# Fitting an antibody to thioredoxin reductase

A glutamate on one strand of the target, thioredoxin reductase, is touched by both chains of the starting antibody Fv. Around it lie charged side chains and a hydrophobic patch between helices. All structures and outcomes here are computed from modelled interfaces, not measured.

Target sequence: MSKFGELIDVNIPVLLDFFAEESEPSKAMHDVLHDVAAALGDKAKVIKIDVEKNQELTEALRVKGLPTLIVYKDGEMKWRHTGTQDANTLISIIEEYL

Starting antibody: VH: EVQLVESGGGLIQPGGSLRLSCAASGLTVSDYAMSWVRQAPGKGLEWVSVLSVGGSTKYAGSVKGRFTISRDNSKNTLYLQMNSLRAEDTAVYYCARLTLMQPYDVWGQGTTVTVSS VL: DIQMTQSPSSLSASVGDRVTITCRASQSVRDFLNWYQQKPGKAPKLLIYAADDLESGVPSRFSGSGSGTDFTLTISSLQPEDFATYYCQQTYSGYPWTFGPGTKVDIK

Co-folded model of the target and the binder:
Amino acid sequence: MSKFGELIDVNIPVLLDFFAEESEPSKAMHDVLHDVAAALGDKAKVIKIDVEKNQELTEALRVKGLPTLIVYKDGEMKWRHTGTQDANTLISIIEEYL
Amino acid sequence: EVQLVESGGGLIQPGGSLRLSCAASGLTVSDYAMSWVRQAPGKGLEWVSVLSVGGSTKYAGSVKGRFTISRDNSKNTLYLQMNSLRAEDTAVYYCARLTLMQPYDVWGQGTTVTVSS
Amino acid sequence: DIQMTQSPSSLSASVGDRVTITCRASQSVRDFLNWYQQKPGKAPKLLIYAADDLESGVPSRFSGSGSGTDFTLTISSLQPEDFATYYCQQTYSGYPWTFGPGTKVDIK
């Protein structure tokens, strides 16, 4: 909980991707997130969260389906989506909070 | 099982100071963003301040520069130091826990601050 | 700052009535909209978060809907214990996180 708070309480946007090994749609986000990270560079953080290794956080965030994508800015959740998303859409969303 | 209990309210003259306390049980205050929310008599709810897990603080414009939110982890207690009090600060003050989904799911019962001119 | 309004400011209803309360934000808050119930002399109680997600332990007669700027709280069949004031709250735009002015629900 406190480690997560420190992770998201930063001045740049943070994109979280909740995934699991048994979820093919959530694993497919790897290439999408790579493209997002390449496009945004140091202007944003992109963090993958393995739900099996982060069960308490996953429950606290009410993650019900995979992938779940969340954008934070200044410690506040700004956008949330269950399901896959393309890189251009994610970049456009994150650019609102640069 | 989870409980927040406020204390330290009272009657004070304009310009005075008070420190409110919010003692937690069944939760660790440093694990959550914690807030003060107030309610003037017969009025609605007004957000006052937040202390993030990482220690950053934010304040409503009406109290900025006069109020300071803090915590003491060894006492599992949240505080609100209120200085230069004004009549419009008269309210019931609640402390509340912010969840990661961003609602306030646990509230204290409130402590009353009355600032009389 | 995002301004929140609620309508109506008060209403009178009978047990069993369907009650609808609206909340409007001055700009989009996406789905970051919460609803609280408050009884006289008591702290607020969370009912709905994320516009339409029911908090654990809240009766299923409560429901939320909406996104963006327009939101609705519905009580499908009003019960005696539901006479209270209801507040919406946005948690989308930085700080301050603003509450609506409240809607008082009284027994007819």
């Amino acid at each position: 909980m406190s480690k997560f708070g420190e992770l998201i309480d930063v001045n740049i946007p943070v994109l979280l991707d909740f995934f699991a090994e048994e979820s093919e749609p959530s694993k497919a986000m790897h290439d999408v997130l790579h493209d997002v990270a390449a496009a945004l560079g140091d202007k944003a953080k992109v963090i993958k969260i393995d739900v099996e290794k982060n069960q308490e956080l996953t429950e606290a965030l009410r993650v019900k389906g995979l992938p779940t994508l969340i954008v934070y800015k200044d410690g506040e959740m700004k956008w949330r989506h269950t399901g896959t998303q393309d890189a251009n859409t994610l970049i456009s969303i994150i650019e609102e909070y640069l | 099982e989870v409980q927040l209990v406020e204390s330290g309210g009272g009657l004070i003259q304009p310009g005075g100071s008070l420190r409110l306390s919010c003692a937690a049980s069944g939760l660790t205050v440093s694990d959550y963003a914690m807030s003060w929310v107030r309610q003037a008599p017969g009025k609605g709810l007004e957000w006052v301040s937040v202390l993030s897990v990482g220690g950053s603080t934010k304040y409503a414009g009406s109290v900025k520069g006069r109020f300071t939110i803090s915590r003491d982890n060894s006492k599992n207690t949240l505080y609100l130091q209120m200085n230069s009090l004004r009549a419009e600060d008269t309210a019931v003050y609640y402390c509340a826990r912010l969840t990661l989904m961003q609602p306030y799911d646990v509230w204290g019962q409130g402590t009353t601050v009355t600032v009389s001119s | 700052d995002i301004q929140m309004t609620q309508s109506p400011s008060s209403l009178s209803a009978s047990v069993g009535d369907r009650v609808t309360i609206t909340c409007r934000a001055s700009q989009s808050v996406r789905d970051f909209l919460n609803w609280y119930q408050q009884k006289p002399g008591k702290a607020p109680k969370l009912l709905i978060y994320a516009a339409d997600d029911l908090e654990s332990g809240v009766p299923s007669r409560f429901s939320g809907s909406g996104s963006g700027t327009d939101f609705t709280l519905t009580i499908s069949s009003l019960q005696p214990e539901d006479f209270a004031t209801y507040y919406c709250q946005q948690t989308y735009s930085g700080y301050p996180w603003t509450f609506g002015p409240g809607t008082k629900v009284d027994i007819k």

Numbering runs sequentially along each chain. Antibody residues are marked heavy or light, and all others belong to the target. Each round mutates the running best and is compared with it.

## The strand and neighbouring helices

Problem: In round 1, what does heavy Ser52→His do to a CDR-H2 position that only grazes Asp9?

Solution: Predicted binding is improved, and the mutation is kept. The histidine packs against Gly75 and Glu76 and hydrogen-bonds to the latter, while the backbone of heavy residues 54 to 56 gains hydrogen bonds to Asp9. These additions seem to outweigh light-chain contacts lost at Lys78 and Trp79.

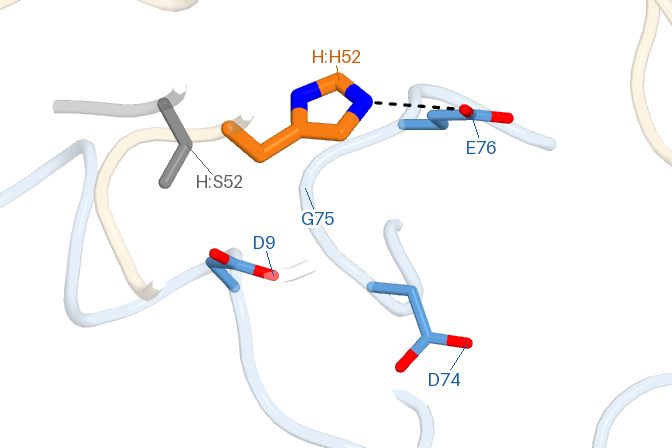
Heavy Ser52→His near Asp9, Gly75 and Glu76, with the old side chain gray, the new one orange and target residues blue. In every panel, a dashed line is a polar contact in that particular model; the text counts only contacts that most of the models share.

Problem: Light Ser93 in CDR-L3 lies against Lys78 and hydrogen-bonds to it. How does light Ser93→Thr fare in round 2?

Solution: Predicted binding is essentially unchanged, so serine stays. Threonine only brushes Glu76 and Lys78, suggesting that the original hydrogen bond contributes little.

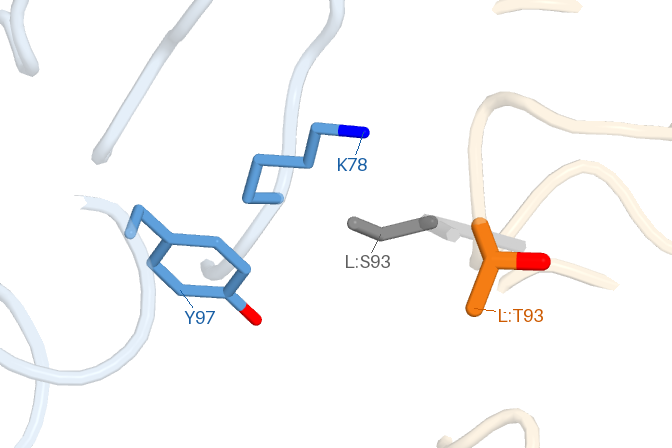
Light Ser93→Thr beside Lys78 and Tyr97.

Problem: Round 3 tries light Phe32→Arg in CDR-L1, where the ring rests on Met77 and Lys78. What follows?

Solution: The variant is expected to be a much weaker binder and is dropped. It cannot be placed reliably on the target, but trading a packing ring for a positive charge beside a lysine is a plausible cause.

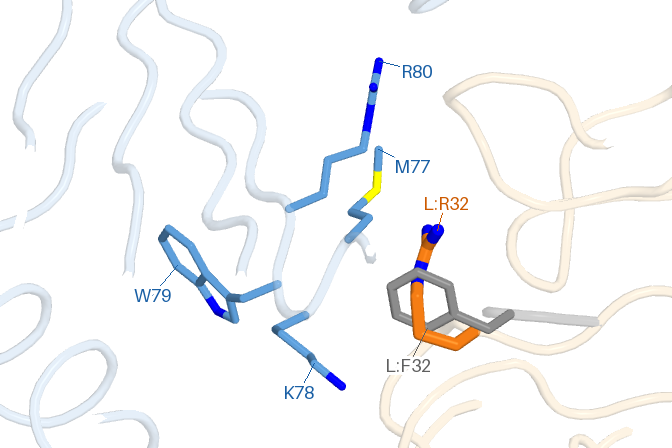
Light Phe32→Arg with Met77, Lys78, Trp79 and Arg80.

Problem: Heavy Leu100 in CDR-H3 nestles against Met1, Phe4 and Leu61. What is the effect of heavy Leu100→Lys in round 4?

Solution: Predicted binding is sharply reduced, and leucine remains. The modelled arrangement is too uncertain to give contacts. Burying a charge among these hydrophobic side chains is probably costly.

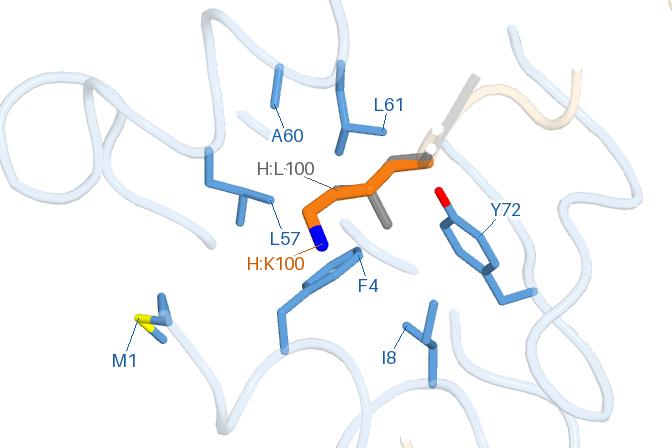
Heavy Leu100→Lys among Met1, Phe4, Ile8 and Leu61.

## Around Glu76, Asp9 and Arg62

Problem: Light Gly94 in CDR-L3 makes only glancing contact with Lys78. What does light Gly94→Ser change in round 5?

Solution: This design is expected to be a stronger binder and becomes the running best. The new serine hydrogen-bonds to Glu76, and heavy Lys58 gains a salt bridge with Asp74. A small polar side chain appears to suit this charged surface.

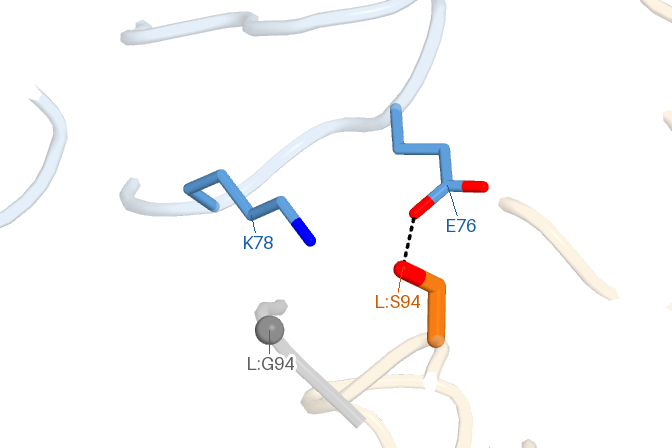
Light Gly94→Ser near Glu76 and Lys78, with the old binder laid onto the new pose.

Problem: In CDR-H2, the backbone of heavy Gly54 hydrogen-bonds to Asp9. How does round 6, heavy Gly54→Lys, turn out?

Solution: Predicted binding is greatly reduced, so glycine stays. The lysine keeps the backbone bond and packs on Glu6 and Asp9. However, heavy Gly55 and heavy Ser56 lose their backbone bonds to Asp9, and heavy Lys58 loses a salt bridge with Glu76. The disturbance to its neighbours probably costs more than the lysine adds.

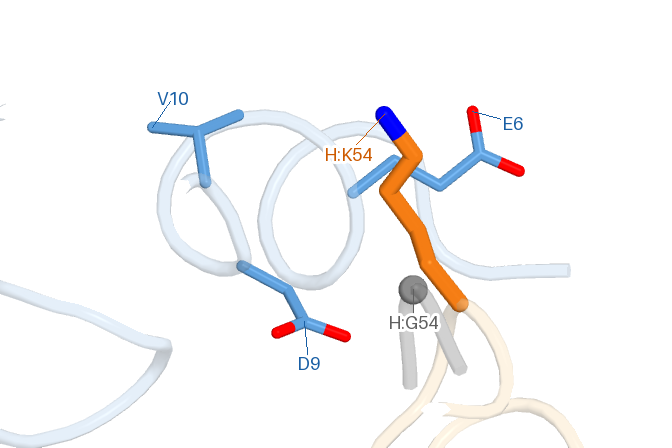
Heavy Gly54→Lys beside Glu6, Asp9 and Val10.

Problem: Heavy Pro103 in CDR-H3 has no lasting contact with the target. Does heavy Pro103→Phe matter in round 7?

Solution: Predicted binding is improved, and phenylalanine is carried forward. The ring merely skims Arg62, but light Glu55 now forms a salt bridge with that arginine. Meanwhile, heavy His52 stops packing on Glu76, and the bonds gained in round 5 disappear. The benefit may be indirect, through better seating around Arg62.

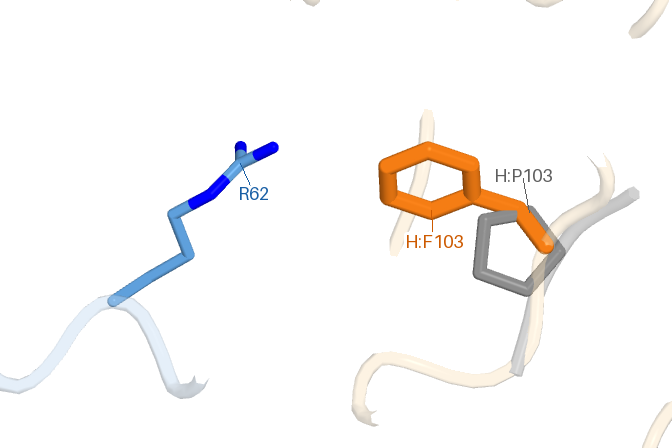
Heavy Pro103→Phe next to Arg62.

Problem: Round 8 applies heavy Gly54→Lys to this running best, whose glycine still bonds to Asp9 through its backbone. What happens?

Solution: A weaker binder is expected, and the mutation is set aside. Lysine again lies on Glu6 and Asp9 and retains its backbone bond, while heavy Gly55 and heavy Ser56 again lose theirs. That repeated loss is the likely cost.

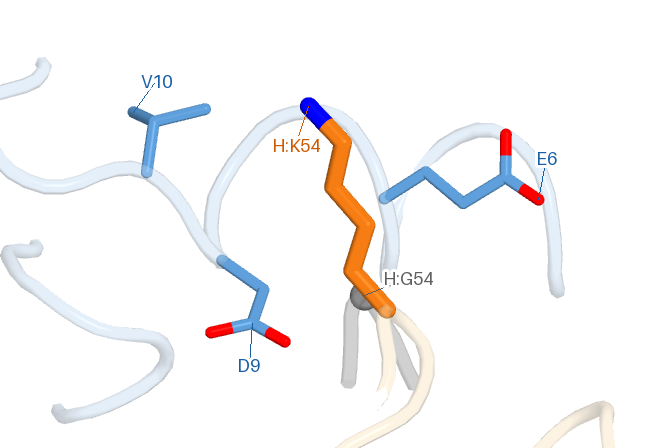
Heavy Gly54→Lys with Glu6, Asp9 and Val10.

Problem: Round 9 combines heavy Gly55→Lys + heavy Ser56→Tyr + heavy Met101→Glu. The glycine and serine hydrogen-bond to Asp9, and the CDR-H3 methionine packs on Leu61, Arg62 and Arg80. What is the result?

Solution: Predicted binding is reduced severely, and none is kept. No trustworthy pose emerges. Disrupting the loop at Asp9 or putting a charge against Leu61 could be responsible, but the mutations cannot be judged separately.

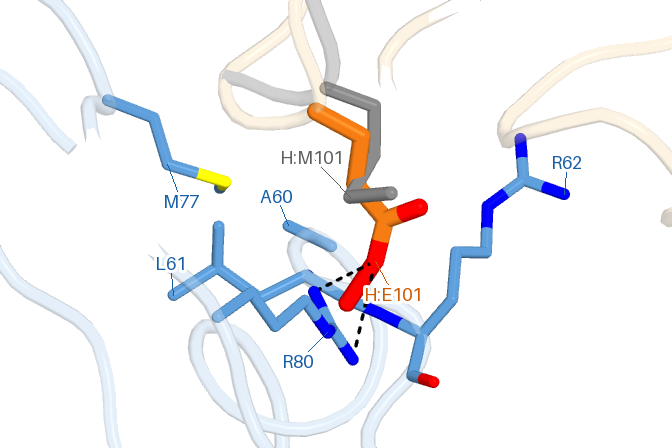
Heavy Met101→Glu, one of this round's mutations, near Leu61, Arg62 and Arg80.

## The charged rim

Problem: Light Asp53 in CDR-L2 makes no consistent target contact. What comes of lengthening it with light Asp53→Glu in round 10?

Solution: Predicted binding is about the same, and aspartate is retained. Glutamate reaches Lys64 and forms a salt bridge, but such pairs often gain little when water competes for both charges.

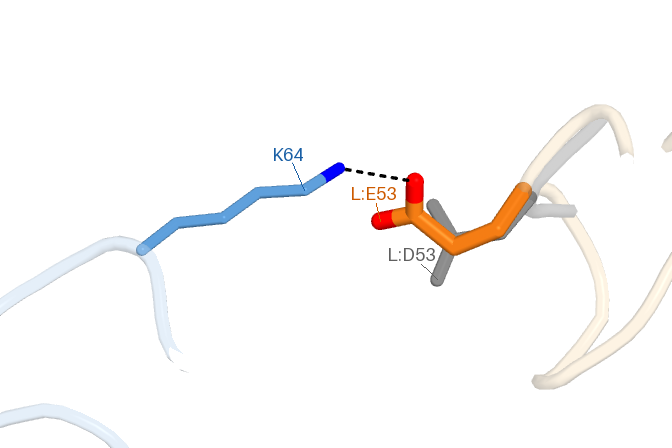
Light Asp53→Glu and Lys64.

Problem: Light Ser94 now hydrogen-bonds to Lys78. How does light Ser94→Asn compare in round 11?

Solution: Neither a stronger nor a weaker binder is expected, so serine stays. Asparagine bonds to the same lysine, suggesting that either small polar residue can serve.

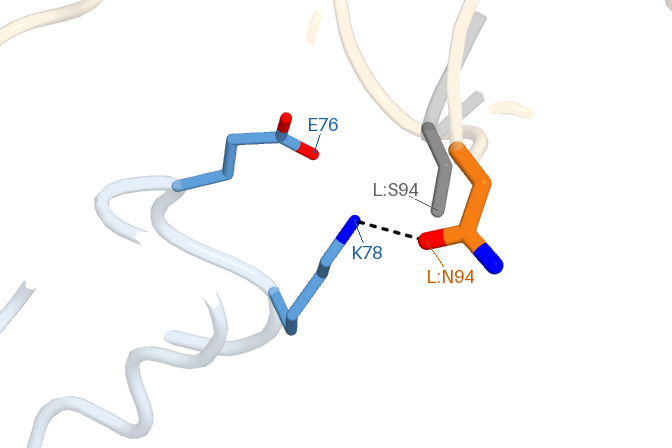
Light Ser94→Asn near Glu76 and Lys78.

Problem: Heavy Lys58 in CDR-H2 forms a salt bridge with Glu76. What does heavy Lys58→Gln do in round 12?

Solution: Predicted binding is effectively unchanged, and the running best stands. Glutamine hardly reaches Glu76, so the salt bridge appears dispensable.

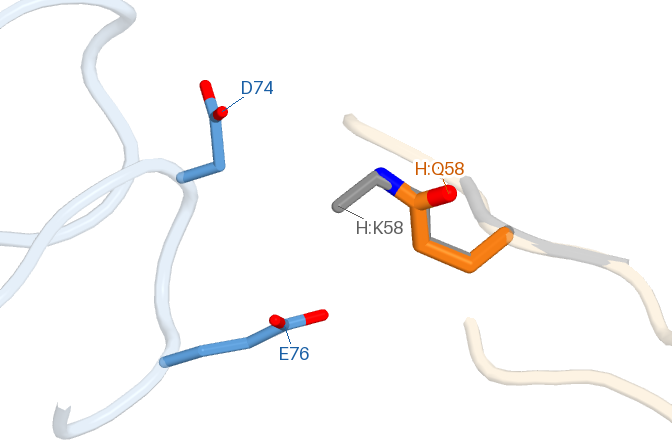
Heavy Lys58→Gln beside Asp74 and Glu76.

## The helical face and its borders

Problem: Heavy Leu100 now packs on Phe4 and Leu61, with a backbone hydrogen bond to Tyr72. How is heavy Leu100→Phe received in round 13?

Solution: With predicted binding about level, leucine is kept. The ring preserves the Tyr72 bond and touches Met1, Phe4, Gly5 and Ile8, though no longer Leu61. Given the lysine result, hydrophobic character seems to matter more here than exact shape.

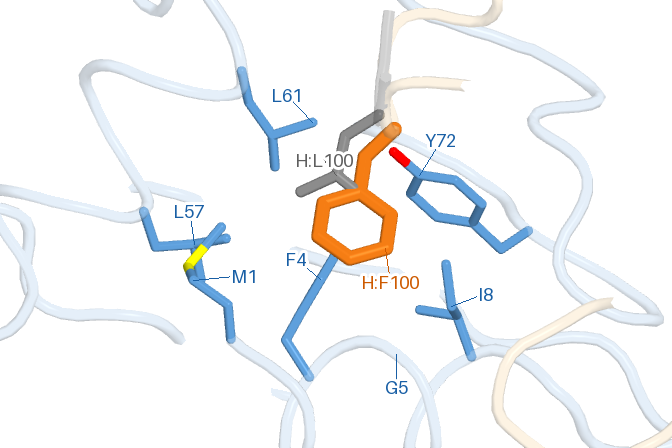
Heavy Leu100→Phe among Met1, Phe4, Ile8, Leu61 and Tyr72.

Problem: Round 14 tries heavy Gly55→Asn + heavy Gln102→Glu + light Tyr49→Phe. The glycine's backbone bonds to Asp9, and the CDR-H3 glutamine packs on Met77 and bonds to its backbone. The framework tyrosine both packs on and hydrogen-bonds to Arg62. What is the outcome?

Solution: The combination is expected to be a weaker binder and is discarded. Both heavy positions keep their contacts, while light Phe49 packs on Arg62 without a hydrogen bond. The missing hydroxyl may be the cause, as may the new negative charge near Glu76, but neither is tested alone.

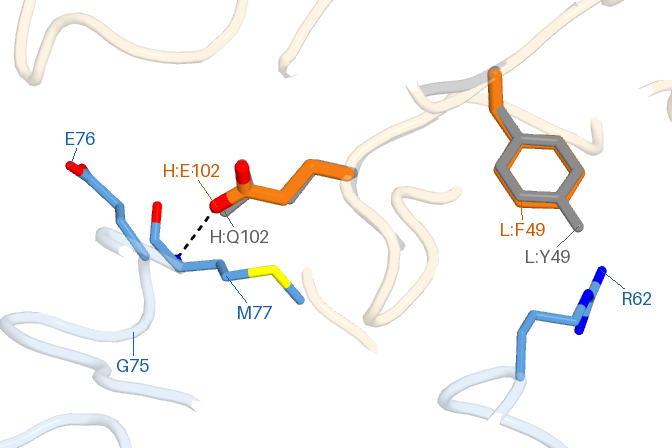
Heavy Gln102→Glu + light Tyr49→Phe with Arg62, Glu76 and Met77.

Problem: In round 15, heavy Gly54→Tyr replaces the glycine whose backbone bonds to Asp9. What does the ring do?

Solution: Predicted binding is roughly unchanged, so glycine remains. Tyrosine packs on Ser2, Gly5 and Glu6 and hydrogen-bonds to the backbone of Ser2 and Lys3. The Asp9 bonds from heavy positions 54 and 55 disappear, along with some nearby packing, and gains and losses seem to cancel.

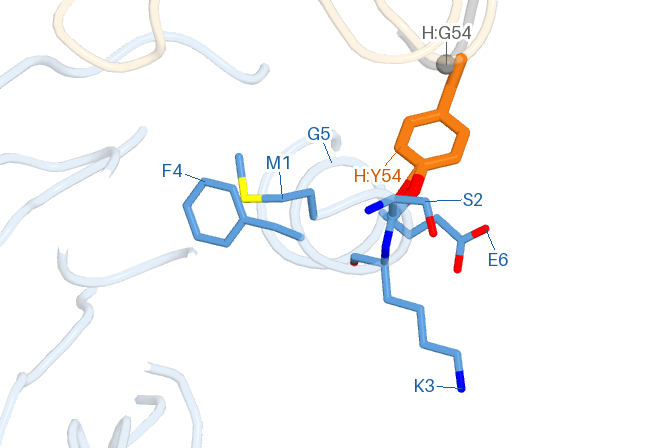
Heavy Gly54→Tyr near Ser2, Lys3, Gly5 and Glu6, with the old binder laid onto the new pose.

## The acidic residues and the Arg62 loop

Problem: Round 16 makes heavy Lys58→Asn at the salt bridge with Glu76. What changes?

Solution: Predicted binding holds steady, and lysine stays. Asparagine hydrogen-bonds to Glu76, and heavy His52 packs on that glutamate again. As with glutamine, a positive charge appears unnecessary here.

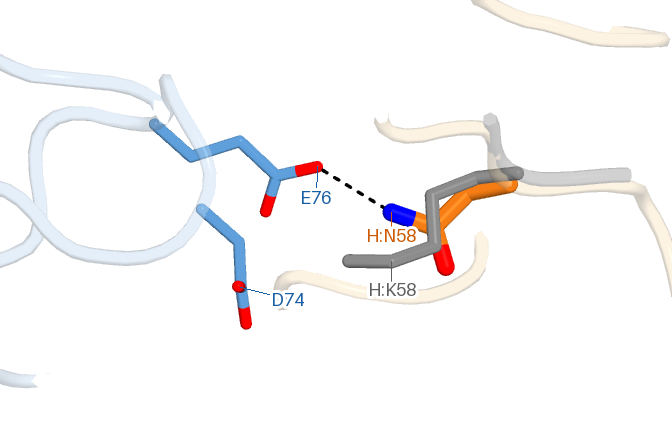
Heavy Lys58→Asn beside Asp74 and Glu76.

Problem: Round 17 joins heavy Gly54→Lys + light Tyr92→Asn + light Tyr95→Gly. The glycine's backbone bonds to Asp9. In CDR-L3, light Tyr92 just brushes Lys78 and Tyr97, and light Tyr95 has no persistent contact. How does the set fare?

Solution: It is expected to be a stronger binder, and all three mutations are adopted. Heavy Lys54 packs on Glu6 and Asp9, and this time the neighbouring backbone bonds to Asp9 survive. Heavy His52 and heavy Lys58 gain packing on Glu76, and heavy Val53 on Glu6. Neither new light residue touches the target steadily. Removing the tyrosines may let the antibody settle in a way that accommodates the lysine, but no single mutation can take the credit.

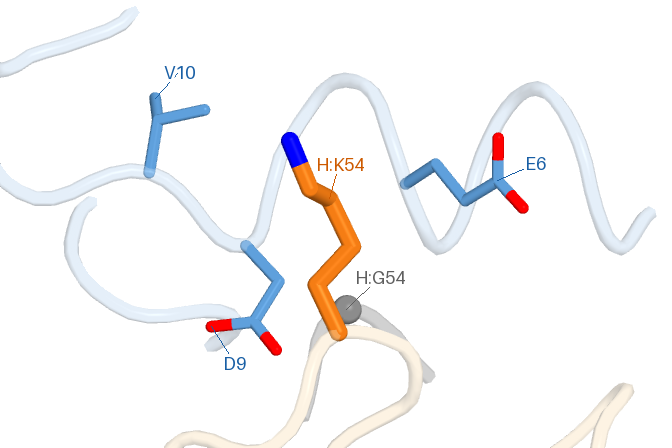
Heavy Gly54→Lys, one of this round's mutations, against Glu6, Asp9 and Val10.

Problem: Light Tyr49 still packs on Arg62 and hydrogen-bonds to it. What does light Tyr49→Arg bring in round 18?

Solution: A far weaker binder is expected, so tyrosine is retained. The new arginine sits close to Arg62, light Glu55 loses its salt bridge there, and heavy Met101 no longer packs on Arg80. Repulsion between like charges probably compounds the loss of the tyrosine's contacts.

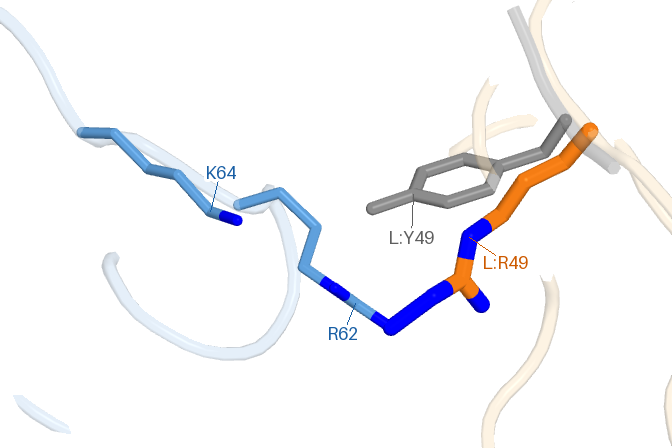
Light Tyr49→Arg near Arg62 and Lys64.

## The whole interface

The best design comes from round 17 and carries heavy Ser52→His + heavy Gly54→Lys + heavy Pro103→Phe + light Tyr92→Asn + light Gly94→Ser + light Tyr95→Gly. Its interface is modelled with confidence, and it is expected to be a much stronger binder than the starting antibody.

Final antibody: VH: EVQLVESGGGLIQPGGSLRLSCAASGLTVSDYAMSWVRQAPGKGLEWVSVLHVKGSTKYAGSVKGRFTISRDNSKNTLYLQMNSLRAEDTAVYYCARLTLMQFYDVWGQGTTVTVSS VL: DIQMTQSPSSLSASVGDRVTITCRASQSVRDFLNWYQQKPGKAPKLLIYAADDLESGVPSRFSGSGSGTDFTLTISSLQPEDFATYYCQQTNSSGPWTFGPGTKVDIK

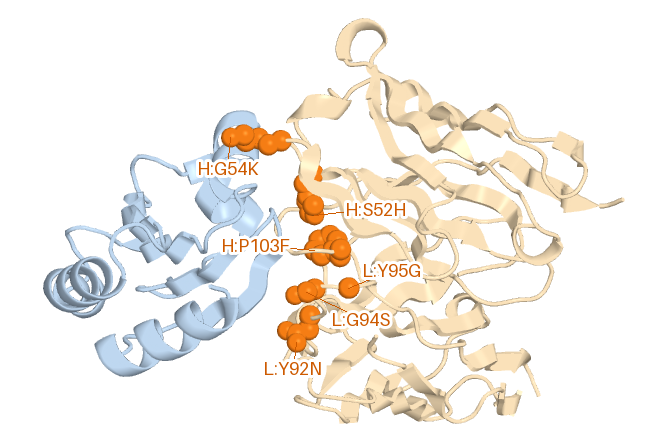
The final complex, with the target pale blue, the binder pale orange and side chains that differ from the start as orange spheres.

## What this target wants

The predictions favor a hydrophobic centre, with leucine or phenylalanine at heavy 100 against the Phe4 patch and phenylalanine at light 32 over Met77 and Lys78. In the best design, heavy Met101 covers Leu61, Arg62 and Arg80, and heavy Gln102 bonds to the Met77 backbone, though neither is varied alone.

On the acidic side, they favor histidine at heavy 52 bonding to Glu76, and a backbone at heavy 54 to 56 that holds Asp9. Lysine at heavy 54 is favored only alongside the smaller residues at light 92 and 95. Light 94 suits a small polar side chain, and heavy 58 accepts lysine, glutamine or asparagine.

Around Arg62, the preferred set is light Tyr49, light Glu55 and heavy Phe103. The models argue against positive charges at heavy 100, light 32 and light 49, and against side chains that pull CDR-H2 off Asp9 without compensation. An extra salt bridge at the rim, such as the one to Lys64, brings no predicted gain by itself.